# Side-chain changes in a nanobody directed at ribosomal protein uL13

The target is large ribosomal subunit protein uL13 from the Parcubacteria group.

Target sequence: MIKIDANNLILGRVATEIATYLLGKHRASYVPYKITGEIVEVNNSEKIVVTGKKMLQKNYYHHTGYPGHLKTIKMKELSKADLLRQAVWNMLPKNKLRVERFKLLKLV

Starting nanobody sequence, numbered sequentially along the chain: QVQLQESGGGLVQAGGSLRLSCTYSGQISDIGSLGWFRQAPGKERETVATISRLTGVTQYADAVKGRFTISRDNAKDTVYLEMNSLKPEDTAVYYCASSRGPPGMGEYDNWGQGTQVTVSS

Structure prediction before any mutation:
């Protein structure tokens, strides 16, 4: 099990490192077709640093129920924990093992 | 560019201890991870220990687990290797290196000149 304190760590950089451990690429035994990753426990995910415009570009829209008509735009701020989960998910290979590898990530 | 300089090598008796230091400079923000590597005469260079500059997560070769400790001091731009319970088999040139990626993901592209560690029986 790998433990990471995310306090003051930049989202994109820490997500890349987490993905490395979930894949098991830090180990010589890594093979792309097996689950060789470690459980990664992340503390203080609420204290990550989100930089640039990416957070503003991930807003959600709420439609008023009329087809082809967008009357209300709601900005739903994702929690920093959810931003971290999304970033890690996006960095995992899009294959049959993605879900199993993602389950190794534990935010506490 | 990242520049790395090792120090602390020397001659020590078996069972002894030694602390290596590696100071890095230049484009430090490009460093994702740092590591200690070693090469004995006639052998291939091998990984000893690595550390993430960002998270402090460490990895160790099996041969050194429980005896060696890698650590970092980001305020001093320095990575250390504390070597305890040294054996003659630990005799090698020890190199500090850096990578842009996290441990295990990137190639180690920047290398120091190395420091000799000799463990006598």
């Amino acid at each position: 099990m790998i433990k990471i304190d995310a306090n003051n760590l930049i989202l994109g950089r820490v997500a890349t490192e987490i993905a490395t451990y979930l894949l098991g690429k830090h180990r010589a035994s890594y093979v792309p077709y097996k689950i060789t990753g470690e459980i990664v426990e992340v503390n203080n995910s609420e204290k990550i640093v989100v930089t640039g415009k990416k957070m503003l570009q991930k807003n959600y829209y709420h439609h008023t129920g009329y087809p082809g008509h967008l009357k209300t735009i709601k900005m739903k701020e994702l929690s920093k924990a959810d931003l971290l989960r999304q970033a890690v998910w996006n960095m995992l290979p899009k294959n049959k093992l993605r879900v199993e590898r993602f389950k190794l990530l534990k935010l506490v | 560019q990242v520049q790395l300089q090792e120090s602390g090598g020397g001659l020590v008796q078996a069972g002894g201890s030694l602390r290596l230091s590696c100071t890095y400079s230049g484009q430090i923000s490009d460093i994702g991870s740092l590591g200690w590597f070693r090469q004995a005469p006639g052998k291939e260079r091998e990984t000893v220990a690595t550390i993430s500059r960002l998270t402090g997560v460490t990895q160790y070769a099996d041969a050194v687990k429980g005896r060696f400790t890698i650590s970092r001091d980001n305020a001093k731009d320095t990575v250390y290797l504390e070597m305890n319970s040294l054996k003659p088999e630990d005799t090698a040139v020890y190199y500090c290196a850096s990578s842009r990626g996290p441990p295990g993901m990137g190639e180690y592209d920047n290398w120091g000149q190395g420091t000799q560690v000799t463990v006598s029986s």

All structures and binding outcomes described here are computed rather than measured.

## V57->Y

The V57->Y change in the binder's CDR2 is predicted to compromise affinity relative to the starting design, which remains the reference, meaning the best design so far. Valine sits against the target's I2, I4 and Y21, whereas the tyrosine candidate cannot be placed reliably. This largely hydrophobic patch may suit a compact side chain and lack room for another ring.

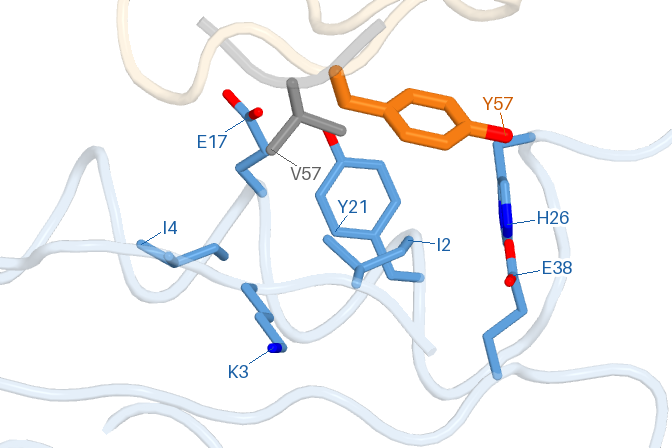
V57->Y, with the old side chain in gray, the new one in orange and target residues including I2, I4 and Y21 in blue. In every panel, a dashed line is a polar contact in that particular model; some don't hold up in repeat predictions, and the text doesn't count them.

## S52->I

If S52->I is engineered into CDR2, the target is expected to find the binder a looser partner. Serine donates a hydrogen bond to the target's E17, which the bulkier, nonpolar isoleucine side chain cannot do. That is a plausible cause, although the candidate yields no dependable structure in which to check it.

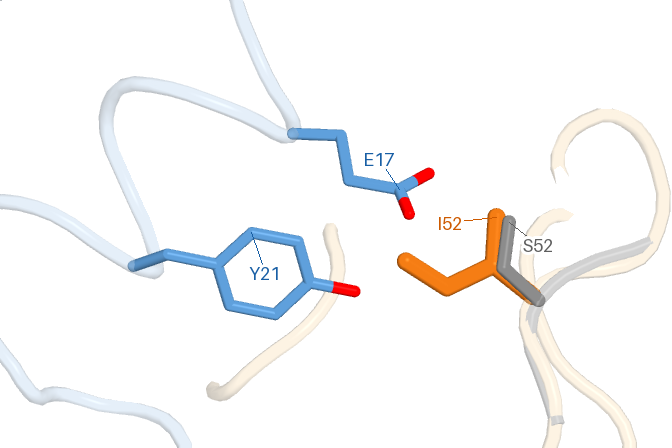
S52->I laid onto the reference pose, beside target residues E17 and Y21.

## V57->P and G104->D

Together, V57->P and G104->D reduce modelled binding. In the reference, V57 rests on the target's I2, I4 and Y21, while G104 in CDR3 only grazes the target's K25 and H26. The candidate's position on the target is uncertain. Proline may distort CDR2, or aspartate may disturb CDR3, but their effects cannot be separated.

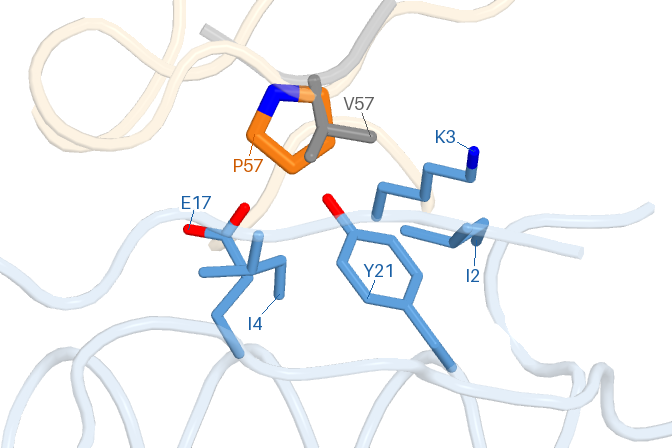
V57->P laid onto the reference pose, with target residues including I2, I4 and Y21.

## L54->E

In CDR2, L54->E lowers predicted affinity. Leucine lies against the target's L9, R13 and V14, and with glutamate no convincing arrangement emerges. Glutamate could in principle pair with the arginine, but its charge may be costly near the hydrophobic residues and the target's acidic E17.

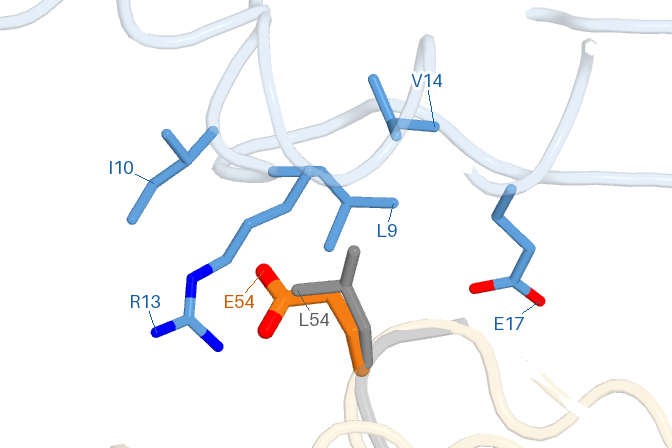
L54->E among target residues L9, I10, R13, V14 and E17.

## S52->Q and V57->A

The pair S52->Q and V57->A compromises computed affinity, so the starting design is still the reference. The changes replace both the serine that bonds to the target's E17 and the valine that covers its I2, I4 and Y21, and the resulting complex is too uncertain to interpret. Glutamine can donate a hydrogen bond but may be too long for the space serine occupies, while alanine offers less hydrophobic surface than valine. Either change, or both, could be responsible.

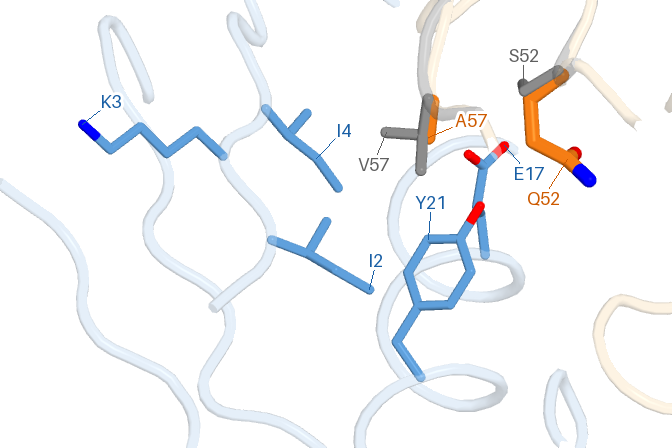
S52->Q and V57->A laid onto the reference pose, with target residues including I2, I4, E17 and Y21.

## S33->A and L54->Q

With S33->A and L54->Q, the binder becomes a tighter predicted partner, and both changes enter the new reference. Binder position 33, in CDR1, makes no lasting target contact with either side chain. Q54 gives up leucine's packing on the target's L9 and V14, stays against R13, and forms hydrogen bonds to the R13 backbone and to E17.

Glutamine resembles the earlier glutamate in size, but its neutral amide can donate hydrogen bonds to carbonyl and carboxylate oxygens. This chemistry offers a reasonable explanation, although neither change is tested alone and A33 could contribute indirectly.

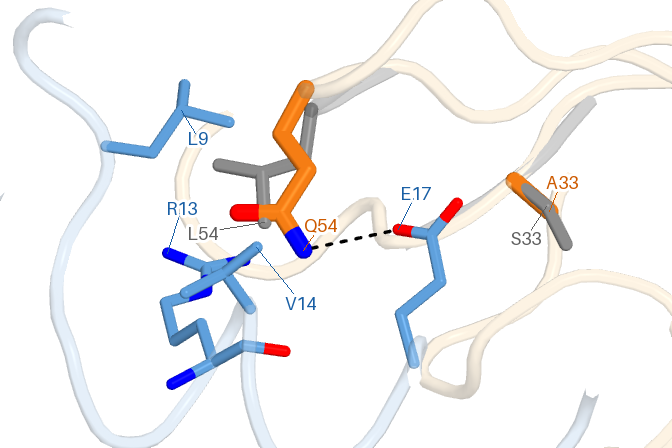
L54->Q and S33->A, with target residues L9, R13, V14 and E17.

## G104->S

Relative to the new reference, G104->S reduces modelled binding. Where this CDR3 glycine only brushes the target's K25 and H26, serine settles against H26. The added contact does not explain the loss. One possibility is that the hydroxyl sheds water without finding a hydrogen-bond partner in return.

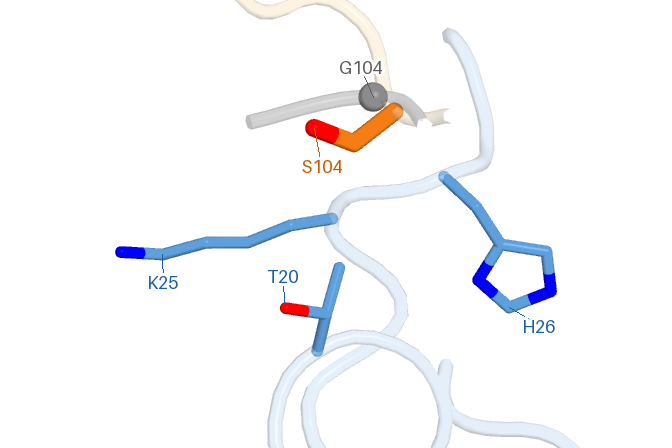
G104->S beside target residues T20, K25 and H26.

## M105->Y

In CDR3, M105->Y raises predicted affinity and is carried forward. Methionine lies against the target's T20 and K25, whereas tyrosine meets T16, one helical turn from T20. A rigid ring may cover this surface at a lower cost in flexibility than methionine does, although the exchange of contacts alone does not establish why it is favored.

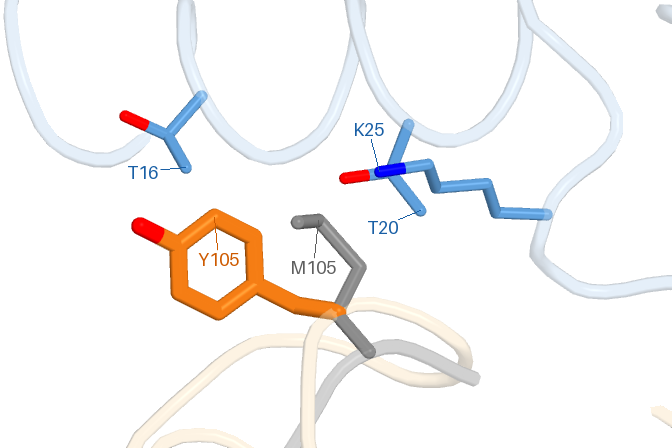
M105->Y with target residues T16, T20 and K25.

## S52->A

The S52->A change severely compromises predicted affinity. Removing the hydroxyl abolishes the hydrogen bond to the target's E17, leaving alanine in only marginal contact with E17 and Y21. The binder's Q54 also loses its hydrogen bonds to the target's R13 backbone and E17.

Because alanine is smaller than serine, crowding is an unlikely cause. The hydroxyl appears to support a wider polar network, perhaps by holding CDR2 and the target's glutamate in register. This reading also fits the earlier isoleucine and glutamine candidates, neither of which offers a short donor here.

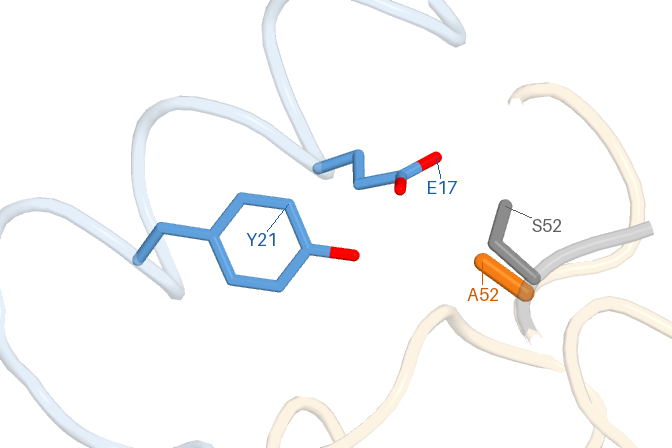
S52->A beside target residues E17 and Y21.

## Q59->R

If Q59->R is introduced into CDR2, the binder is expected to be a looser partner. Both side chains rest against the target's H26. Arginine adds a salt bridge to the target's E38, but it also brings a positive charge close to the target's R27. That repulsion, along with the cost of desolvating a charge, may outweigh the new pairing.

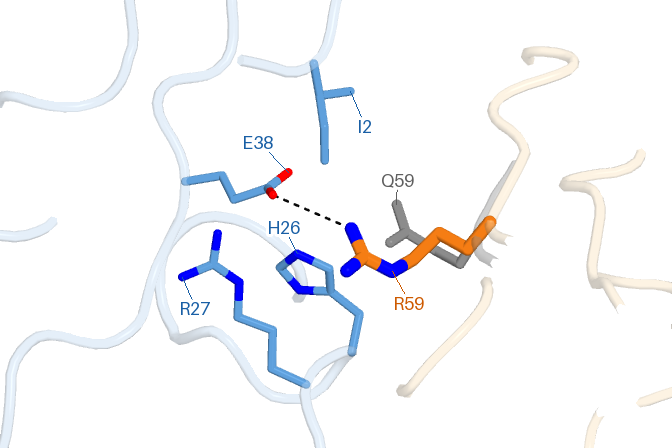
Q59->R among target residues I2, H26, R27 and E38.

## Y105->N

The Y105->N change does essentially nothing to modelled binding, and the reference keeps tyrosine. The ring's contact with the target's T16 disappears, and asparagine only skims T20 and K25. Packing against T16 therefore seems dispensable, which weakens it as an explanation for the earlier gain. The contacts do not reveal why a small amide matches tyrosine when methionine falls short.

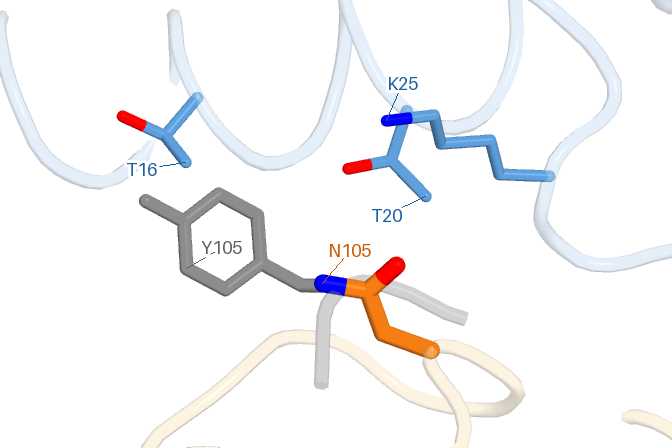
Y105->N with target residues T16, T20 and K25.

## P103->N

In CDR3, P103->N lowers computed affinity. Proline has only glancing contact with the target's T20, Y21 and H26, while asparagine presses against Y21 and forms a hydrogen bond with it. Its neighbors shift, however: the binder's P102 trades the target's T16 and E17 for T20, and the binder's Y105 leaves T16. Proline restricts the backbone, so its value may lie in shaping the loop more than in its own contacts.

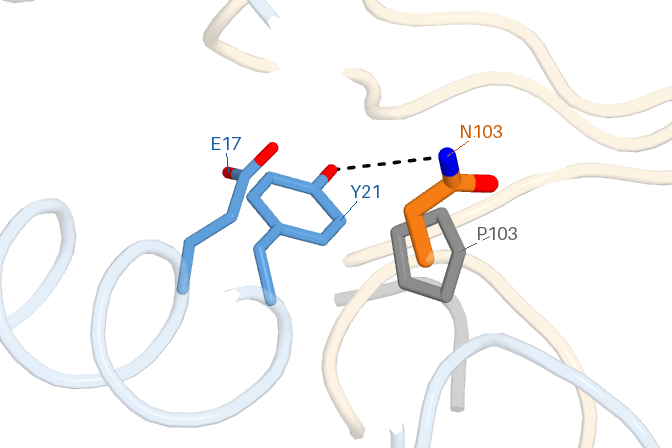
P103->N beside target residues E17 and Y21.

## G104->A

The G104->A change boosts predicted affinity and joins the reference. Alanine, like glycine, makes only faint contact with the target's T20, K25 and H26, and the differences appear elsewhere in CDR3. The binder's P102 gains contact with the target's T20, and its P103 with the target's E17. The binder's Y105 leaves T16 and forms a main-chain hydrogen bond with the backbone of the target's K25.

Alanine allows fewer backbone conformations than glycine and may steer the loop toward a shape that fits the target. Since serine at this position lowers modelled affinity, albeit in an earlier reference, the small side chain may also need to be nonpolar.

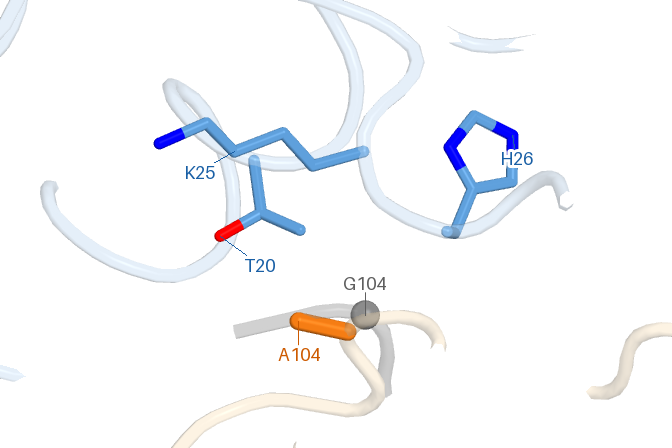
G104->A beside target residues T20, K25 and H26.

## D30->N

With D30->N, the target is expected to find the binder an essentially unchanged partner, and the reference retains aspartate. Neither side chain at this CDR1 position touches the target consistently, which probably explains why removing the charge matters so little.

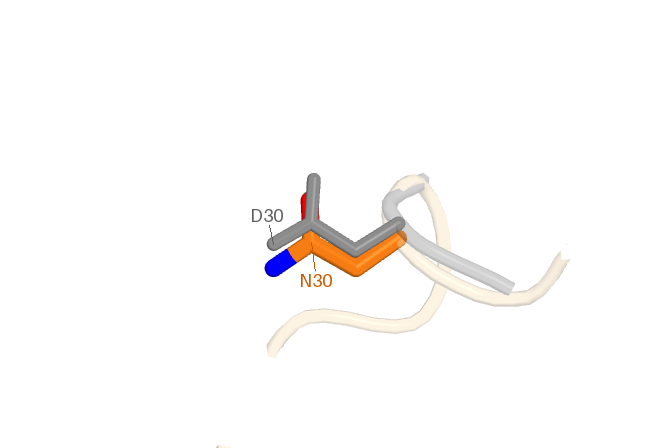
D30->N, with no target residue close enough to be drawn.

## P102->F and A104->G

Combining P102->F with A104->G sharply reduces modelled binding. Phenylalanine keeps proline's contacts with the target's T16 and E17 but loses T20, and glycine retains only a light touch on H26. The binder's P103 comes away from the target's E17 and Y21, and its Y105 loses the backbone hydrogen bond to the target's K25.

The return to glycine undoes a favorable change and probably accounts for part of the loss. Exchanging a constrained proline for a bulky aromatic residue may disturb the loop further, but that change is not tested alone.

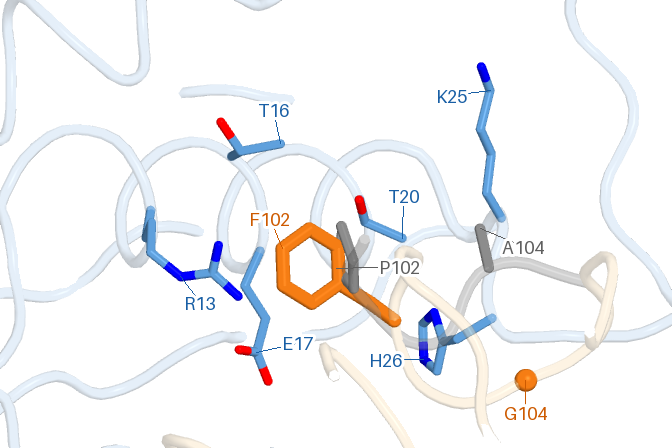
P102->F and A104->G, with target residues including T16, E17, T20, K25 and H26.

## T55->M and P102->N

Together, T55->M and P102->N greatly lower predicted affinity, and no trustworthy bound arrangement is found. In the reference, T55 in CDR2 both touches the target's I4 and donates a hydrogen bond to E17, while P102 in CDR3 lies along the target's T16, E17 and T20. Methionine lacks threonine's hydroxyl, and asparagine lacks proline's nonpolar ring. Both loops may lose their hold on the target helix, though the share of each change is unknown.

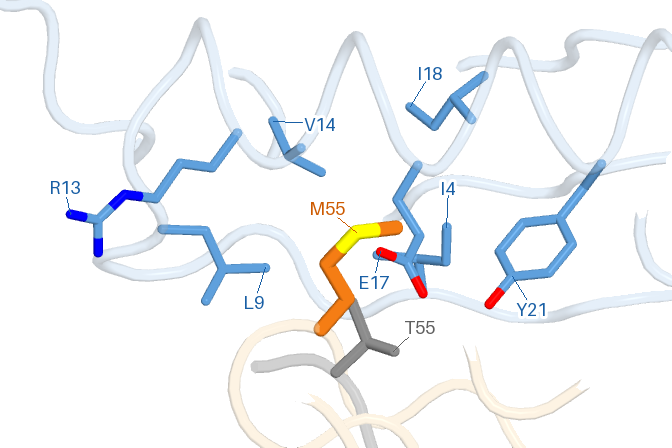
T55->M among target residues including I4, V14, E17 and Y21.

## The resulting design

The best design overall carries S33->A, L54->Q, G104->A and M105->Y. It is predicted to bind far better than the starting nanobody, and its interface is modelled with confidence.

Final nanobody sequence: QVQLQESGGGLVQAGGSLRLSCTYSGQISDIGALGWFRQAPGKERETVATISRQTGVTQYADAVKGRFTISRDNAKDTVYLEMNSLKPEDTAVYYCASSRGPPAYGEYDNWGQGTQVTVSS

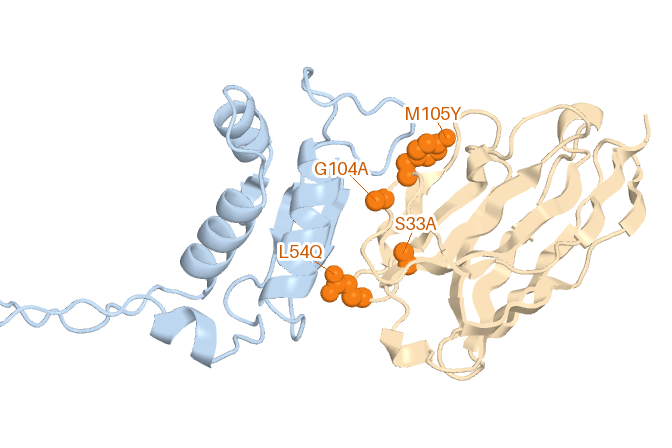
The whole final complex, with the target in pale blue, the binder in pale orange and the side chains that differ from the start as orange spheres.

## What the predictions favor

The predictions favor a binder that surrounds the target's E17 with neutral hydrogen-bond donors, supplied here by S52, Q54 and T55 in CDR2. The evidence is clearest for the small hydroxyl of S52, since positions 54 and 55 are judged partly or wholly from paired changes. Beside this polar center, a compact hydrophobic V57 covers the target's I2 and Y21, and a neutral Q59 meets its H26.

In CDR3, the favored residues appear to control loop shape. P102 and P103 lie along the target helix from T16 to Y21, with a small, nonpolar A104 after them. Y105 bonds through its backbone to the target's K25 and rests against R27 and A28, although asparagine does about as well in an earlier reference.

The predictions argue against removing the hydroxyl or adding bulk at binder position 52, and against glutamate at 54, tyrosine at 57, arginine at 59 and serine at 104. Every candidate that replaces either CDR3 proline also has lower modelled affinity. A new hydrogen bond or salt bridge is not favored when it comes with a nearby like charge or displaces the packing of neighboring residues.